The target is an RGS domain-containing protein from teleost fish.

Target sequence: QESSQWKESFEKLLTNKEGLSAFRSFLVSEYSEENIDFYLACEDYKSTKSSAEMAVKAQKIFEEFIQSDAPREVNIDQRTRDVTKSNLEQPTRTCFDIAQLRIYTLMEKDCYPRFLRSAANREHSSQLVGKSSRSLTRGKKVRLSQI

Starting binder: GLGLSEEEIEAPMAGNPQYTAMDRRHYRELTEADTFEELDRIKREHRAEIANDPSMSELEKFLAGGRLLAMYRRVKAELRAKLAAQQ

In silico complex, binder last:
């Protein structure tokens, strides 16, 4: 794996296509991929050119990720939620910046160190390539790899 | 609830030292829900408990909130599967 740049910074992880994909898969295993999906939705929102399109995207992002009990709710406090809701009255490019920064910080401080440890363990185990496929249980693994 | 044994309740926490006694209690309580409405109510009560805990710093509350949502989503997925199996 070309993971050496991933260890340098969370920013480098997120700007590397393979790194981002691996990180998202790790978050899926931890039931927390909403965090990276929200972050990327906010990045896409900020690159939107049309004011009308921005207003549509802003409402969708709020309903999907921000409002209380949203189907993909991200971990932000009520004050941040209220500020973000009020920003939707006249959406600007910065209307999600506070929420996006908090979620970036959550990922960088909490998930990213665990991801790096997980990636190092997989690399180490791969180098030890043994036999050892006591095969076994196949159950879950076999079904998951049945792609 | 999900009808989990003590071992099954502890398994998601094993090997992850960031989980606190509060997190373990929260997870157990989430697994006791029989409906999505109950599960959502329990999540909201836990979120309020975290927000109002005077012994926790703001950073600790923030991280605990993240762990709560992840545990909630795990339990929700399992509850959905259980209810689908019952029809």
């Amino acid at each position: 794996q070309e993971s050496s740049q991933w260890k340098e910074s969370f920013e480098k992880l997120l700007t590397n296509k393979e790194g981002l994909s691996a990180f998202r898969s790790f978050l899926v295993s931890e039931y927390s991929e909403e965090n990276i999906d929200f972050y990327l939705a906010c990045e896409d929102y900020k690159s939107t050119k049309s004011s009308a399109e921005m207003a549509v995207k802003a409402q969708k992002i709020f309903e999907e990720f921000i409002q209380s009990d949203a189907p993909r709710e991200v971990n932000i406090d009520q004050r941040t939620r209220d500020v973000t809701k009020s920003n939707l009255e006249q959406p600007t490019r910065t209307c999600f910046d506070i929420a996006q920064l908090r979620i970036y910080t959550l990922m960088e401080k909490d998930c990213y160190p665990r991801f790096l440890r997980s990636a190092a363990n997989r690399e180490h185990s791969s180098q030890l390539v043994g036999k050892s496929s006591r095969s076994l249980t196949r159950g879950k693994k076999v079904r998951l790899s049945q792609i | 609830g999900l009808g989990l044994s003590e071992e099954e309740i502890e398994a998601p926490m094993a090997g992850n030292p960031q989980y606190t006694a509060m997190d373990r209690r929260h997870y157990r309580e989430l697994t006791e829900a029989d409906t999505f409405e109950e599960l959502d109510r329990i999540k909201r009560e836990h979120r309020a408990e975290i927000a109002n805990d005077p012994s926790m710093s703001e950073l600790e509350k923030f991280l605990a909130g993240g762990r709560l949502l992840a545990m909630y989503r795990r339990v929700k997925a399992e509850l959905r599967a259980k209810l689908a199996a019952q029809q």

All structures and binding outcomes here come from computational prediction, and none has been measured in an assay.

The first variant is R74L, in binder helix 4, where the arginine lies against target Y31. Its predicted interaction is weaker than that of the starting design, which remains the parent. The leucine hardly reaches Y31, and the binder shifts, bringing its P12 against target L144. A shorter, branched side chain probably cannot cover the tyrosine ring as well.

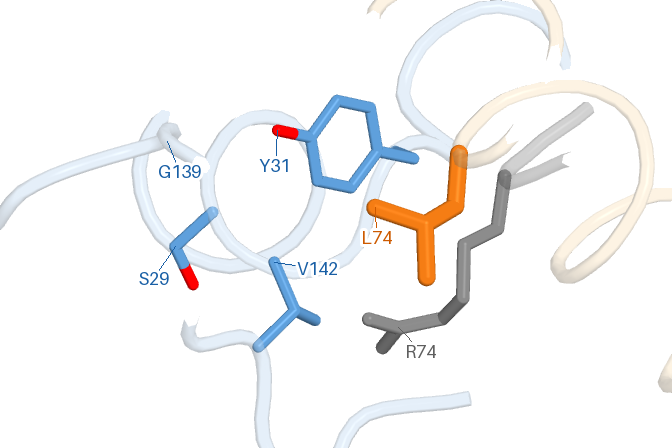
R74L with target S29, Y31, G139 and V142, showing the old side chain in gray, the new one in orange and target residues in blue. In every panel, a dashed line is a polar contact in that particular model; the discussion ignores those that don't recur across predictions.

A70M lengthens a helix 4 residue that only grazes target E30 and Y31. With this mutation, the complex is expected to form about as readily, so the parent stays. The methionine rests on E30 and binder F62 picks up target T105, but the extra packing seems to add little.

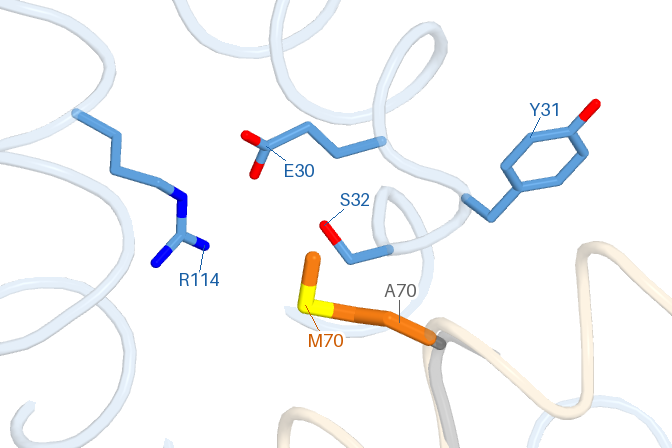
A70M with target E30, Y31, S32 and R114.

Q18R changes a binder loop residue that makes only marginal contact with target R114. The predicted effect on binding is positive, and this becomes the parent. The pose shifts and the new arginine packs against R114. Since two positive charges now sit close together, the benefit presumably comes from the longer side chain's contact surface or from the new pose.

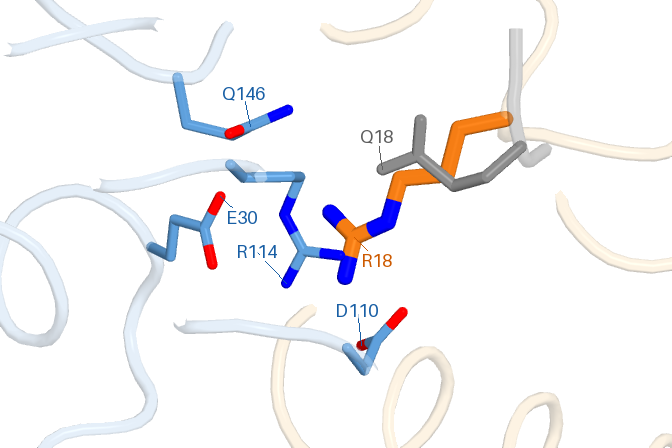
Q18R with target E30, D110, R114 and Q146.

P12A and R47H come together. Binder P12, in helix 1, rests on target I147, while R47, in helix 3, forms a salt bridge with target E73 and sits near the like charge of target R81. The model estimates that the pair diminishes binding, and neither is kept. A12 has no stable contact and H47 only brushes target N75, although binder R18 gains a salt bridge to target E30. Either lost contact could be responsible.

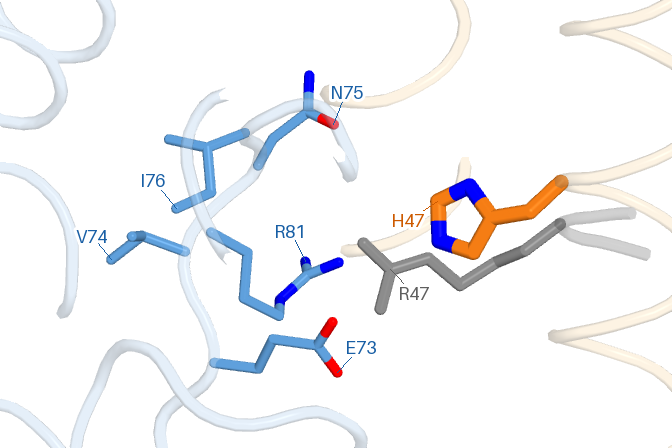
R47H with target E73, V74, N75, I76 and R81.

The next variant combines F62I and R74D in helix 4. Binder F62 packs against target N75, R102 and L106 and makes a backbone hydrogen bond to N75, while R74 lies on target Y31. The modelled interaction loses a great deal of strength, so the parent stands. In a shifted pose, I62 keeps the hydrogen bond and packs on target T105 and L106, while D74 leaves Y31 and just skims the target's C-terminal tail. Losing Y31 fits the R74L result, but the missing aromatic ring may also matter.

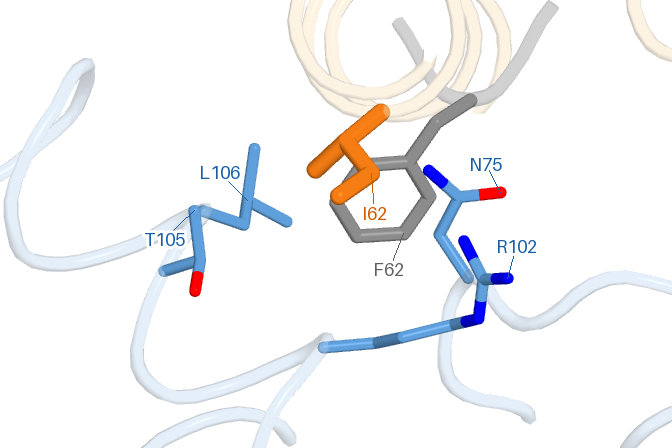
F62I with target N75, R102, T105 and L106.

N16Q adds a methylene to a binder loop residue that is just within reach of target Q146. The complex is predicted to form about as readily as before, and the mutation is not kept. The glutamine settles against target S145, a contact near the chain end that apparently offers little.

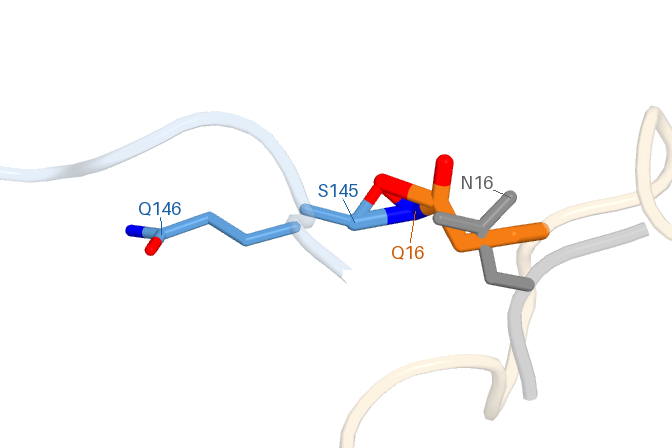
N16Q with target S145 and Q146.

R18M is paired with R47K. Binder R18 packs on target R114 despite their like charges, and R47 still pairs with target E73, close to target R81. The computed effect on binding is positive, and both mutations enter the parent.

M18 packs on target P113 and R114, while K47 has no lasting contact. The binder repositions so that its P17 meets target R117, its Y19 meets R114 and its F62 meets T105. In exchange, binder K43 loses its salt bridges to target D69 and E73, and binder R44 loses its own to D69. Methionine plausibly supplies reach without repulsion, though this variant alone cannot separate the two mutations.

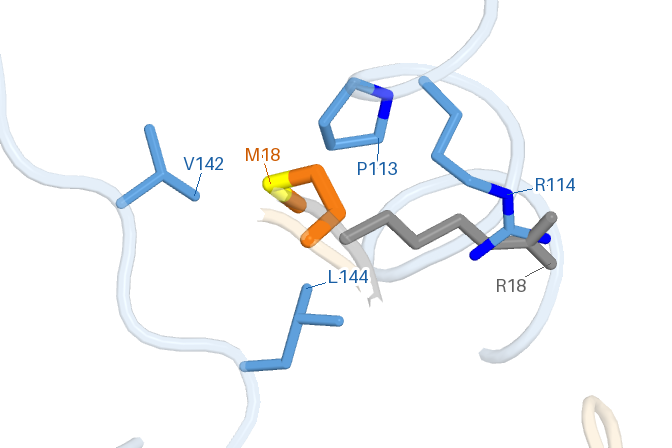
R18M with target P113, R114, V142 and L144, with the old binder laid onto the new pose.

G65E puts a charged side chain on a helix 4 position that barely meets target N75. The model estimates essentially no change in binding, and the parent keeps its glycine. The glutamate also just grazes N75 and finds no partner for its charge.

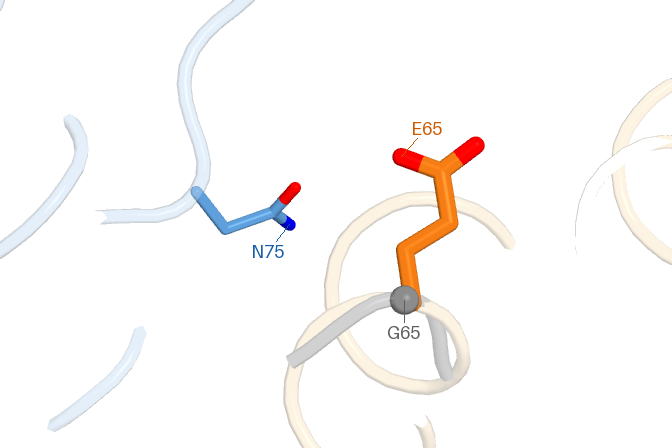
G65E with target N75.

M18R restores arginine where the binder's methionine packs on target P113 and R114, leaving K47 in place. The predicted interaction weakens, so M18 stays. The arginine forms a salt bridge with target D110, but again sits beside the positive R114. The pose shifts and the binder's K43 and R44 salt bridges return, while the new packing by its P17, Y19 and F62 disappears. This isolates a preference for methionine at position 18, and suggests that close loop packing is worth more than the helix 3 salt bridges.

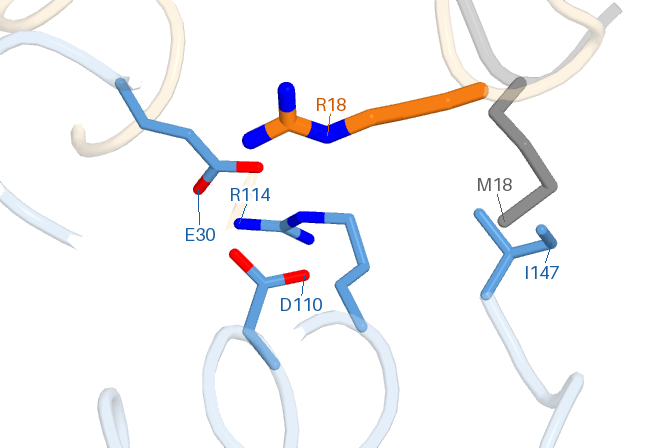
M18R with target E30, D110, R114 and I147, with the old binder laid onto the new pose.

E60L replaces a helix 4 glutamate that has no persistent contact with the target. The complex should form just about as readily, according to the prediction, and the parent is unchanged. The leucine makes no stable contact either, so its hydrophobic surface has nothing to work on.

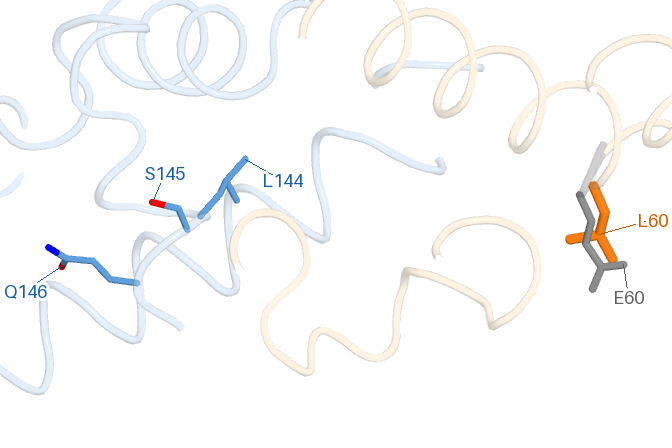
E60L with target L144, S145 and Q146.

N16Q is tried on the current parent, where binder N16 now lies against target R114. Its predicted effect on binding is positive, and it is carried forward. The glutamine hydrogen-bonds to the backbone of R114 and packs on both R114 and target R117. The same mutation was neutral when it faced the target's tail, so the extra length probably pays only once the loop is seated by this helix.

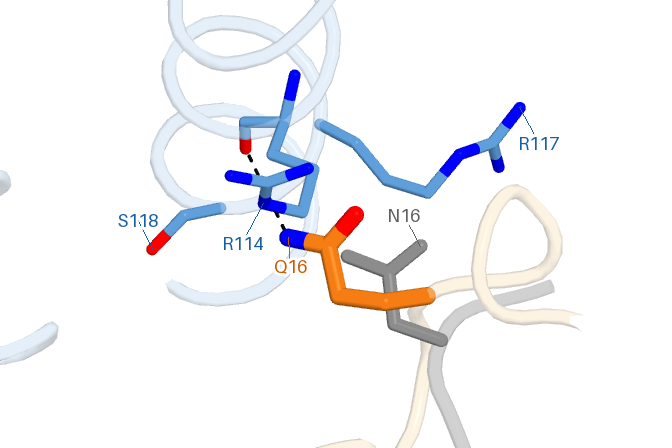
N16Q with target R114, R117 and S118.

L63I moves the branch point of a helix 4 side chain that packs on target L106 and K109. The model estimates that binding stays about the same, and the leucine is retained. The isoleucine leans on target D110 instead, apparently trading one contact for another of similar value.

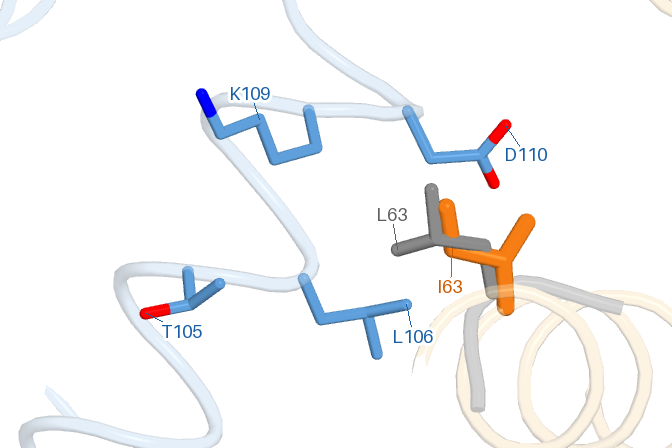
L63I with target T105, L106, K109 and D110.

L69Q and R73W change helix 4 together. Binder L69 packs on target N75, while binder R73 lies along target E34, forms a salt bridge with it and hydrogen-bonds to the backbone of target E73. The modelled interaction keeps roughly the parent's strength, and neither mutation is adopted. W73 hydrogen-bonds to E34 and packs on target R72 and E73, and Q69 takes over the bond to the E73 backbone. The pair may be sharing the work that arginine did alone.

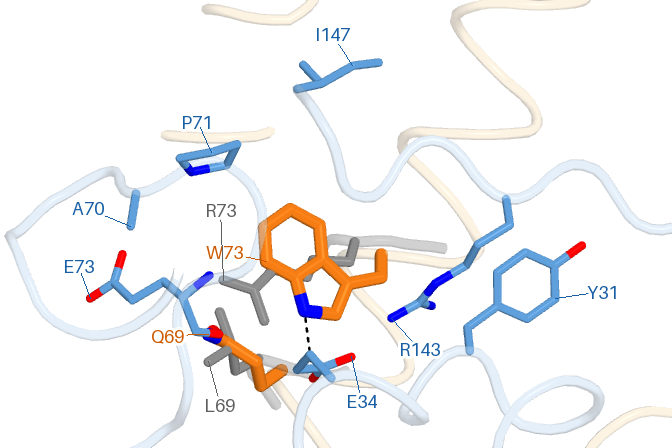
R73W and L69Q with target Y31, E34, A70, P71, E73, R143 and I147.

Y19H comes with R74M. Binder Y19, in the loop, hydrogen-bonds to target E30 and R114 and packs on R114. Binder R74 lies on target Y31 and hydrogen-bonds to the backbone of target S29. With both mutations, the complex is expected to form far less readily, and both are dropped.

H19 keeps the tyrosine's contacts and M74 still packs on Y31, but the S29 bond is gone. The pose shifts, binder L69 meets target V74, and binder Q16 loses its hold on target R114 and R117. Methionine's inability to donate that hydrogen bond is a plausible cause, though the histidine may contribute.

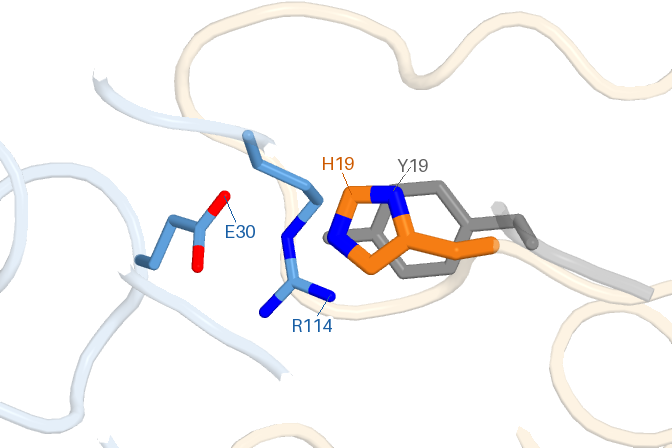
Y19H with target E30 and R114.

R73F alters only the binder arginine that pairs with target E34 and bonds to the target E73 backbone. The predicted effect on binding is negative, so arginine stays. The ring packs on target E34, R72 and E73 but makes neither polar interaction. As the binder shifts, its Q16 lets go of target R114 and R117. Its M18 gains packing on R114 and its K43 pairs with target D69, although its D40 also approaches that like charge. Bulk alone seems insufficient, since phenylalanine lacks the hydrogen bond donor that arginine and tryptophan share.

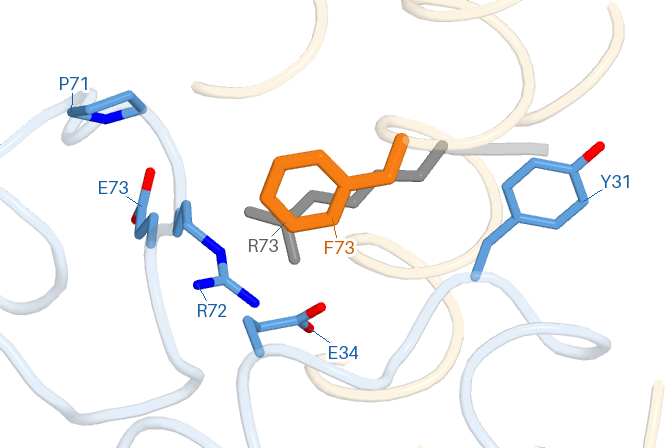
R73F with target Y31, E34, P71, R72 and E73.

Q16D puts a negative charge where the binder's glutamine bonds to the backbone of target R114 and packs on R114 and R117. The model estimates little change in binding, and Q16 remains. The aspartate still packs on R114 and exchanges the hydrogen bond for a salt bridge with R117, which binder M18 now also touches. The trade looks about even.

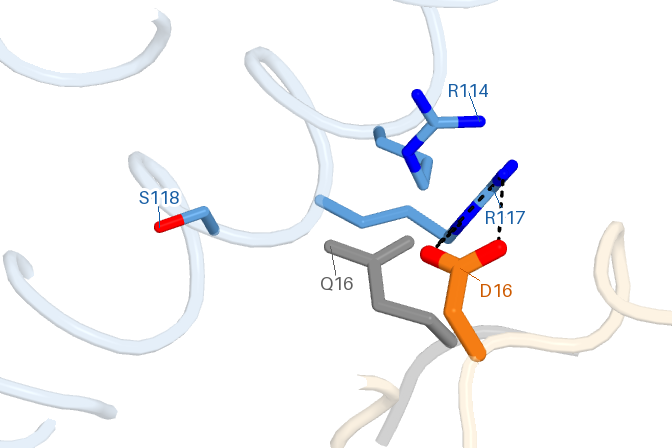
Q16D with target R114, R117 and S118.

R73A cuts back to a methyl group the binder side chain that engages target E34 and the target E73 backbone. The predicted interaction is much weaker than the parent's, and the mutation is discarded. Alanine only grazes target Y31. It gives up both packing and polar bonds, which likely explains a larger loss than with phenylalanine.

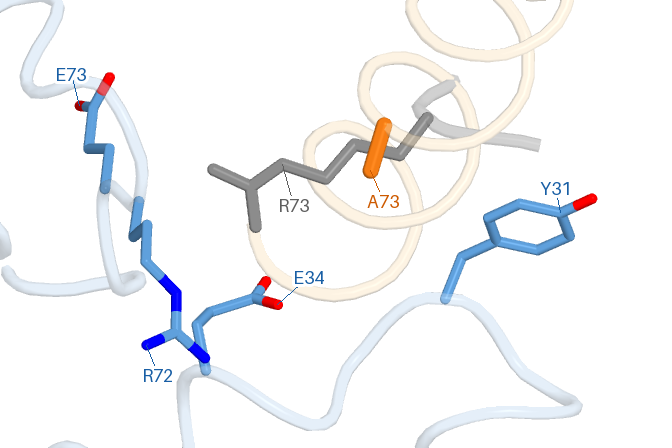
R73A with target Y31, E34, R72 and E73.

The best design overall carries N16Q, Q18M and R47K. It is predicted to bind far better than the starting design, with a confidently modelled interface.

Final binder: GLGLSEEEIEAPMAGQPMYTAMDRRHYRELTEADTFEELDRIKREHKAEIANDPSMSELEKFLAGGRLLAMYRRVKAELRAKLAAQQ

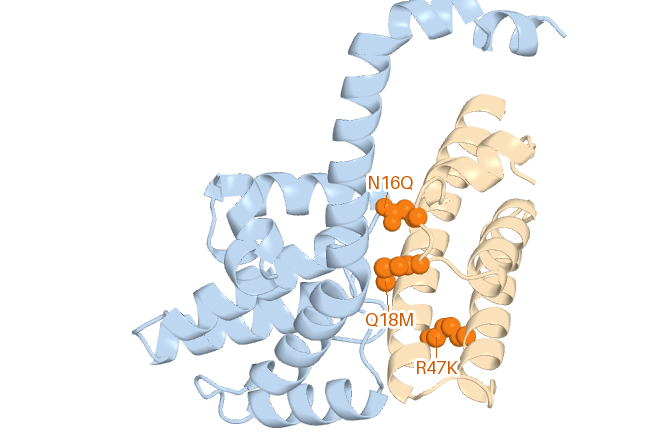
The whole final complex, with the target in pale blue, the binder in pale orange and side chains that differ from the start as orange spheres.

For this target, the predictions favor an interface carried by the binder's loop at positions 15 to 19 and by its helix 4. The loop should lie along target P113, R114 and R117, with a backbone hydrogen bond from binder G15 to target N121. Position 18 does best with methionine, which is long and uncharged. Position 16 suits glutamine or aspartate once the loop is seated, and binder Y19 links target E30 and R114.

On helix 4, the predictions favor arginine at 73, for target E34 and the E73 backbone, and at 74, for target Y31 and the S29 backbone. Tryptophan at 73 holds level when paired with Q69, whereas every variant that replaces R74 does worse. Binder F62 and L63 supply hydrophobic packing around target L106, with isoleucine tolerated at 63. Binder R67 pairs with target D110, though it was never varied.

Avoid small or purely nonpolar side chains at binder position 73, and avoid trading the loop's packing for helix 3 salt bridges. The larger or more hydrophobic side chains tried at binder positions 60, 65 and 70 bring no predicted gain.